The target is a DUF4158 domain-containing protein from unclassified Thermoactinomyces.

Target sequence: MSPAQAFIHRKELERVYKPSGEEVRFVYELTRGPKSLLSAMILLKTSQRLGYFPKLEEVPAQIVDYIRDRMKLPLLLL

Starting nanobody, numbered sequentially along the chain like the target: EVQLLESGGGLVQPGGSLRLSCAASGRTFRDFFMAWFRQAPGKERELVSEIDALGVTNYADSVKGRFTISRDNSKNTLYLQMNSLKPEDTAVYYCNAVPIGGLSGIRYWGQGTLVTVSS

The predicted pose of the binder on its target:
Amino acid sequence: MSPAQAFIHRKELERVYKPSGEEVRFVYELTRGPKSLLSAMILLKTSQRLGYFPKLEEVPAQIVDYIRDRMKLPLLLL
Amino acid sequence: EVQLLESGGGLVQPGGSLRLSCAASGRTFRDFFMAWFRQAPGKERELVSEIDALGVTNYADSVKGRFTISRDNSKNTLYLQMNSLKPEDTAVYYCNAVPIGGLSGIRYWGQGTLVTVSS
Repeated sequence: MSPAQAFIHRKELERVYKPSGEEVRFVYELTRGPKSLLSAMILLKTSQRLGYFPKLEEVPAQIVDYIRDRMKLPLLLL
Repeated sequence: EVQLLESGGGLVQPGGSLRLSCAASGRTFRDFFMAWFRQAPGKERELVSEIDALGVTNYADSVKGRFTISRDNSKNTLYLQMNSLKPEDTAVYYCNAVPIGGLSGIRYWGQGTLVTVSS
């Protein structure tokens, strides 16, 4: 049984977590490693929402999967 | 403003080990993308290793399996454990930090610490 906030609707993912072109350029200027690219974008998008940098295990898998998909990164990352 | 200070460099024989430290101090943006770079005489500065606030690391191929990057959040210090050192590892090693939250792209650099691997 999932907690009431375990599921994130698609509209919220798109409204809050969709990487912008500028954000994508920033992380690509920071690193070239695929794992590091995904991690940097996760940090960027989640900190904008939360006001602090979460630990990876605190980030719902839906958010990780959404960002990975939007950045067209391999499914085996993270 | 972030200030970075490297330490731990020195002269070591091939096969030896050194641990580099980088103490970070300054303003409150604690979660940085952090890295070690190195520059040998006559060569361009090159990435050695990087680590982010989630603990995700990356290594240059030439150091994989020999070097380990880590961070101690309680001491606000970045480390590079260098094992099985080779003469090719001789360089000035620089600490680097980039705050992620502002998209500024500003890179903070330390002054560097010299590592010499020689018999």

All structures and outcomes here are computed predictions, and none comes from an experiment.

## Variant 1: D31F and V56T

With D31F in CDR1 and V56T in CDR2, predicted affinity decreases. Neither the starting design nor the variant settles into a reliable pose, so contacts cannot explain the drop, and the two substitutions cannot be judged separately. The starting design remains the baseline.

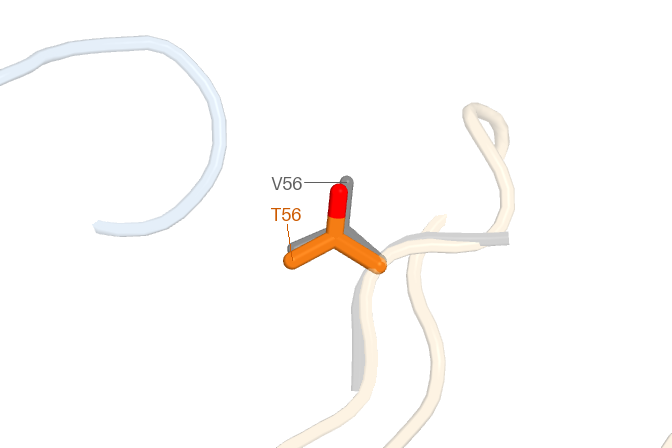
V56T, with the earlier binder laid onto the variant's pose, the old side chain gray and the new one orange; target residues, blue in these close-ups, are too distant to appear. Here and below, any dashes link polar atoms that lie close in one sampled model; a bond that most other predictions lack is treated as absent in the text.

## Variant 2: S104F

The S104F variant is predicted to associate with the target less readily than the baseline. It puts a large aromatic ring in place of a small polar group in CDR3, but the binder's placement stays uncertain and offers no explanation. The substitution is dropped.

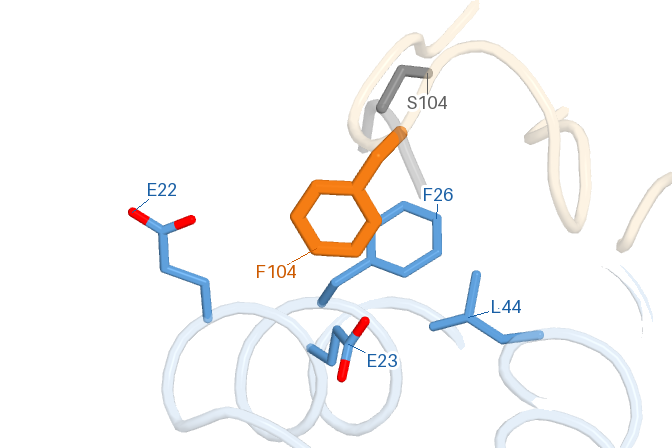
S104F near target E22, E23, F26 and L44, with the earlier binder laid onto the variant's pose.

## Variant 3: L54F

With L54F in CDR2, the binder is expected to outperform the baseline by a wide margin. A well-defined pose appears, with the new phenylalanine lying against target S39, I42, L43, P54, K55 and L56. This patch is largely hydrophobic, and the broad, rigid ring probably fills it well enough to anchor the binder. The variant becomes the baseline.

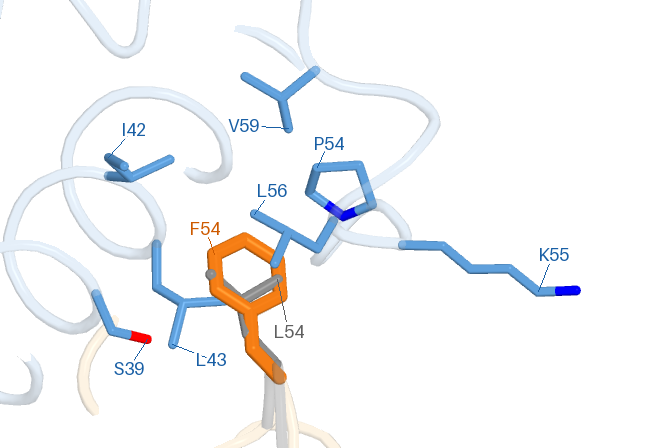
L54F among target S39, I42, L43, P54, K55, L56 and V59.

## Variant 4: A53W

The CDR2 substitution A53W counts as a heavy loss for predicted binding. The binder's alanine rests against target L43, and tryptophan keeps that contact while also reaching target F53. An added contact is thus no guarantee of improvement: the bulky indole may crowd a tight spot beside the binder's F54. Alanine stays.

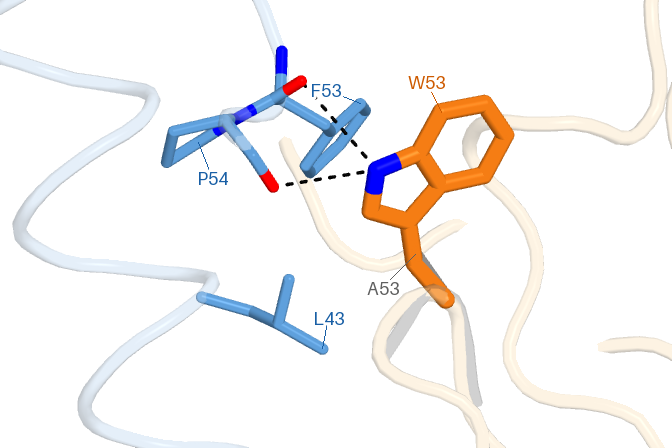
A53W beside target L43, F53 and P54.

## Variant 5: F29S and P99L

This variant carries F29S in CDR1 and P99L in CDR3, and its predicted affinity rises above the baseline's. Position 29 has no lasting target contact before or after, and position 99 loses the proline's faint contact with target F26.

The larger changes are in their neighbors. Binder R30 gains a hydrogen bond to the backbone of target P54, and binder F32 settles against target F26 and L30, while binder I100 leaves target L30 and A40. The loops seem to rearrange, though neither substitution can be credited alone. Both enter the baseline.

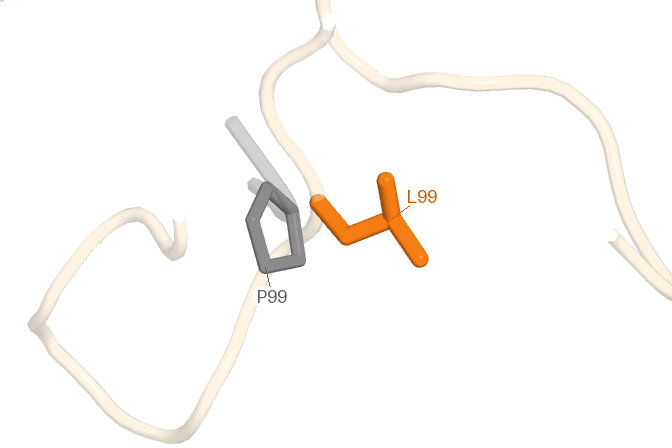
P99L, with no target residue near enough to be shown.

## Variant 6: S104P and R107G

As a result of S104P and R107G, both in CDR3, predicted affinity falls sharply. In the baseline, the serine only grazes target F26 and the arginine target L30, yet the variant has no dependable pose at all. Proline restricts the backbone and glycine loosens it, so either or both may disturb the loop's shape. Neither is kept.

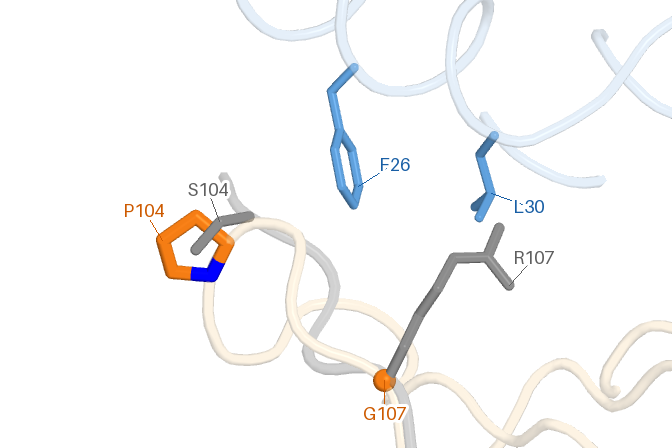
S104P and R107G near target F26 and L30, with the variant laid onto the baseline's pose.

## Variant 7: D31I

The target is predicted to associate more readily with the D31I variant than with the baseline. Old and new CDR1 side chains alike only brush target F53. Next door, binder R30 trades its hydrogen bonds to the backbone of target F53 and P54 for one to the backbone of target G51. Removing a charge from the edge of a hydrophobic surface may help, though the contacts leave the cause open. D31I joins the baseline.

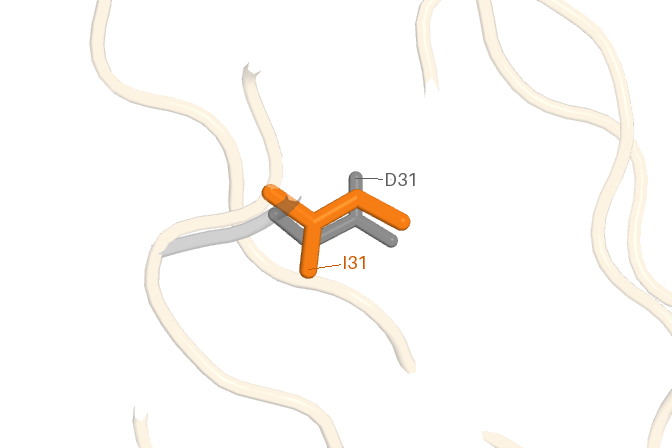
D31I, with no target residue within drawing range.

## Variant 8: R107W

If R107W is made in CDR3, the baseline is expected to remain the better binder. Tryptophan sits firmly on target L30, which arginine only skims, and binder F32 and F54 pick up target L44 and P54, respectively. However, binder F32 loses target F26, binder F33 loses target L30, and binder I100 loses target F53. The indole may displace existing packing more than it adds to it. Arginine is retained.

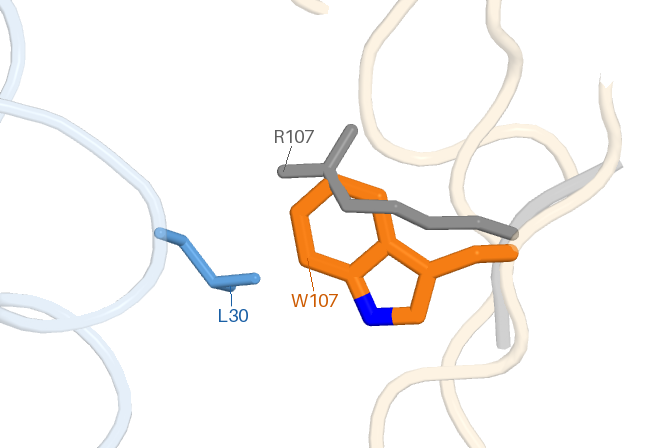
R107W next to target L30.

## Variant 9: S104E

S104E rates as neutral for predicted binding. Glutamate, like serine, makes only glancing contact with target F26, which suggests that this CDR3 position is exposed enough to tolerate a charge. The baseline keeps serine.

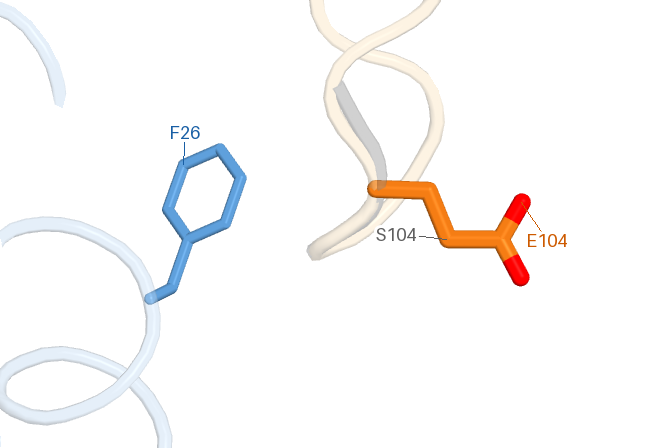
S104E next to target F26.

## Variant 10: N58D

With N58D in CDR2, predicted affinity is lower than the baseline's. The asparagine forms hydrogen bonds with target S36 and the backbone of target R32, and aspartate keeps only the bond to S36. Binder F32 and F33 also lose target F26 and L30, respectively. Aspartate lacks the amide's hydrogen-bond donor and brings a charge that may be poorly compensated here. It is not adopted.

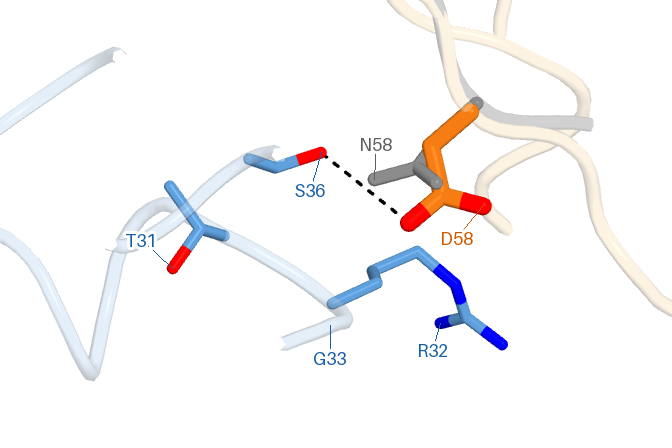
N58D beside target T31, R32, G33 and S36.

## Variant 11: F54P

As a result of F54P, predicted affinity drops steeply. In the baseline, this CDR2 ring contacts target S39, I42, L43, K55, L56 and V59, and with proline the binder no longer has a reliable pose. Proline is probably too short to fill the patch and may also bend the loop. Phenylalanine stays.

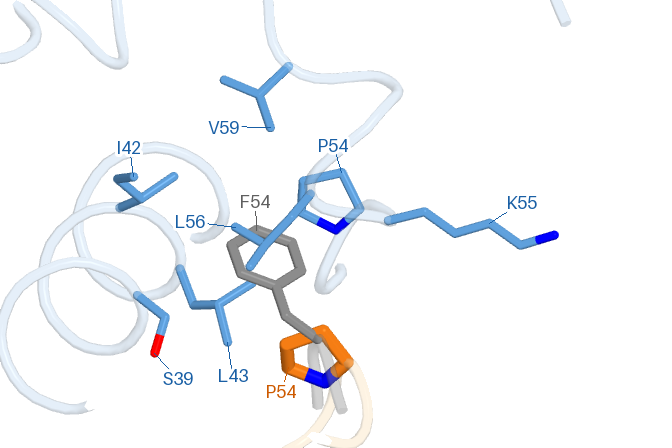
The binder's F54P substitution amid target S39, I42, L43, P54, K55, L56 and V59.

## Variant 12: F54L

The F54L variant, which restores the starting residue, is predicted to associate less readily than the baseline. Leucine holds most of the ring's contacts but does not reach target V59. Binder F32 shifts from target F26 to L44, and binder F33 loses target L30.

Unlike the starting design, this variant has a defined pose, so the other accumulated substitutions evidently help support it. Phenylalanine still appears to fill the patch better and is kept.

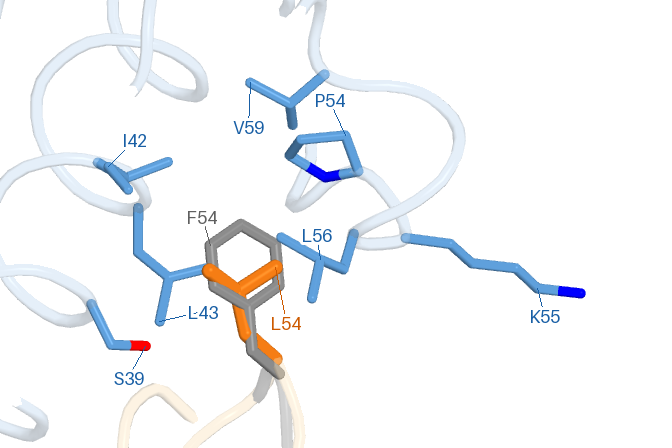
F54L amid target S39, I42, L43, P54, K55, L56 and V59.

## Variant 13: G101A

With G101A in CDR3, the variant is expected to roughly match the baseline as a binder. Neither residue makes a persistent contact with the target, and the loop seems to have room for a methyl group. The baseline is unchanged.

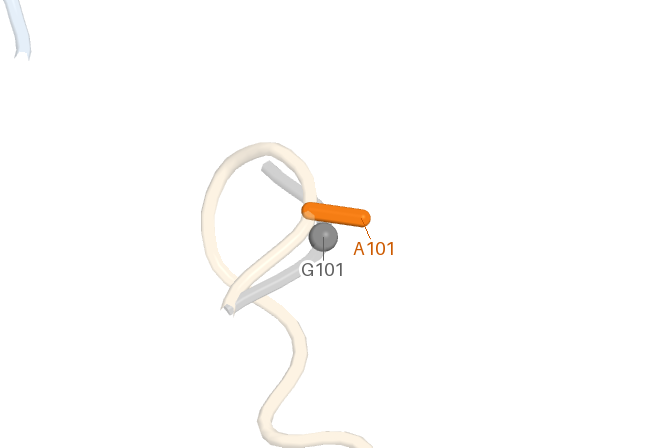
G101A, with no target residue close enough to appear.

## Variant 14: N58L

N58L comes out about even for predicted binding. Leucine gives up the hydrogen bonds to target S36 and the R32 backbone and leans against R32 instead. Binder F54 gains target P54, while binder F32 loses target F26.

The hydrogen bonds therefore look replaceable by nonpolar contact, which suggests that aspartate's drawback in variant 10 is its charge as much as the missing bond. Asparagine remains in the baseline.

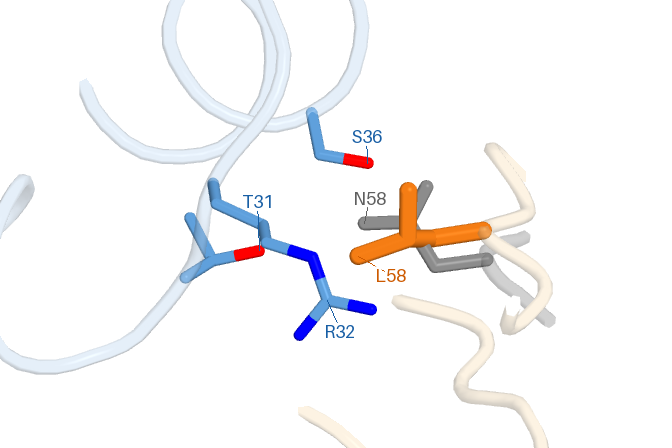
N58L beside target T31, R32 and S36.

## Variant 15: G105Y

This variant has G105Y in CDR3, and its predicted affinity is about level with the baseline's. Where glycine is just within reach of target F26, tyrosine covers target F26, E29 and L30. At the same time, binder F32 loses target F26 and binder F33 loses target L30. The new ring seems to take over surface that is already occupied, for no net gain, and is not carried forward.

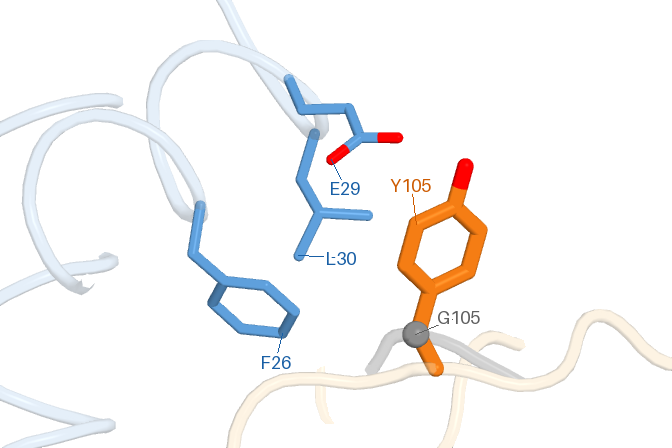
G105Y against target F26, E29 and L30.

## Variant 16: I31F

After I31F in CDR1, predicted affinity holds. Both side chains make only marginal contact with target F53. Binder R30 loses its hydrogen bond to the backbone of target G51 without evident cost, so that bond is unlikely to be the whole benefit of D31I. Replacing aspartate with a nonpolar residue is an explanation that fits both results. Isoleucine stays.

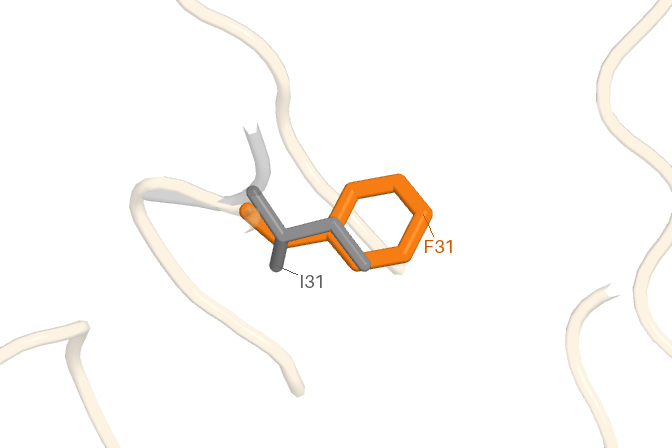
I31F, with no target residue near enough to be drawn.

## Variant 17: V56E

The V56E variant is predicted to associate far less readily than the baseline. This CDR2 valine nestles against target K35 and S39, and glutamate keeps only S39. No salt bridge to the lysine appears despite the opposite charges. The site probably suits a compact nonpolar group against the lysine's hydrocarbon stem and penalizes a partly buried carboxylate. Valine is retained.

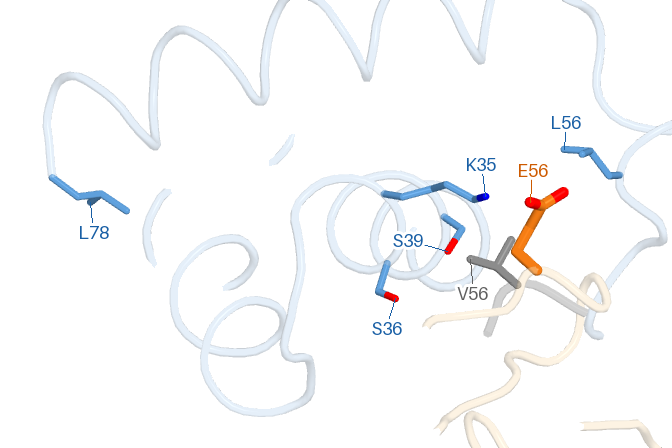
V56E near target K35, S36, S39, L56 and L78.

## What the predictions favor

The best design overall is variant 7, which carries F29S, D31I, L54F and P99L. It has a confidently modelled interface and is predicted to bind far better than the starting design.

Final sequence: EVQLLESGGGLVQPGGSLRLSCAASGRTSRIFFMAWFRQAPGKERELVSEIDAFGVTNYADSVKGRFTISRDNSKNTLYLQMNSLKPEDTAVYYCNAVLIGGLSGIRYWGQGTLVTVSS

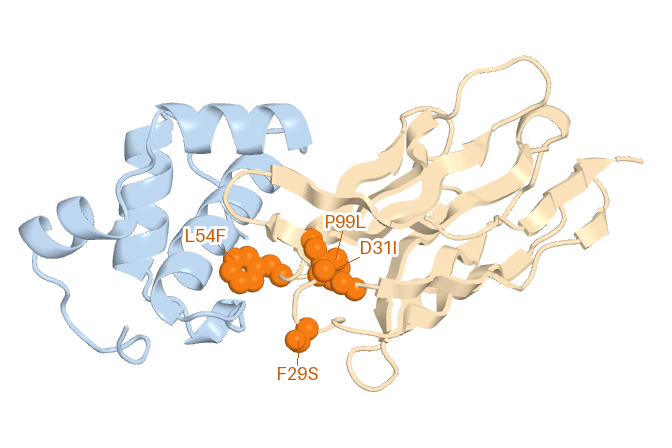
The final complex, with the target pale blue, the binder pale orange and the side chains that differ from the start as orange spheres.

The predictions favor a mostly hydrophobic interface anchored by CDR2. Binder position 54 does best with phenylalanine, which fills the patch around target I42, L43, L56 and V59; leucine is poorer and proline much poorer. Beside it, a small residue suits position 53, against target L43 and F53, and a compact nonpolar one suits position 56, against target K35 and S39.

Binder F32 and F33 cover the surface around target L30 and A40, with F32 also reaching F26, L43 and F53. From CDR3, V98 meets target L30, I100 meets F53, and L103 meets E22, E23, F26 and L44. Binder E50 and D52 add hydrogen bonds to target T31 and S39, respectively. None of these binder positions is varied, so their importance is inferred from the modelled pose.

At the edges, the predictions favor a nonpolar residue at binder position 31 and an uncharged one, asparagine or leucine, at 58. Positions 101, 104 and 105 tolerate alanine, glutamate and tyrosine, respectively, without benefit. The changes to avoid are acidic residues at 56 or 58, tryptophan at 53 or 107, and proline at 104 combined with glycine at 107.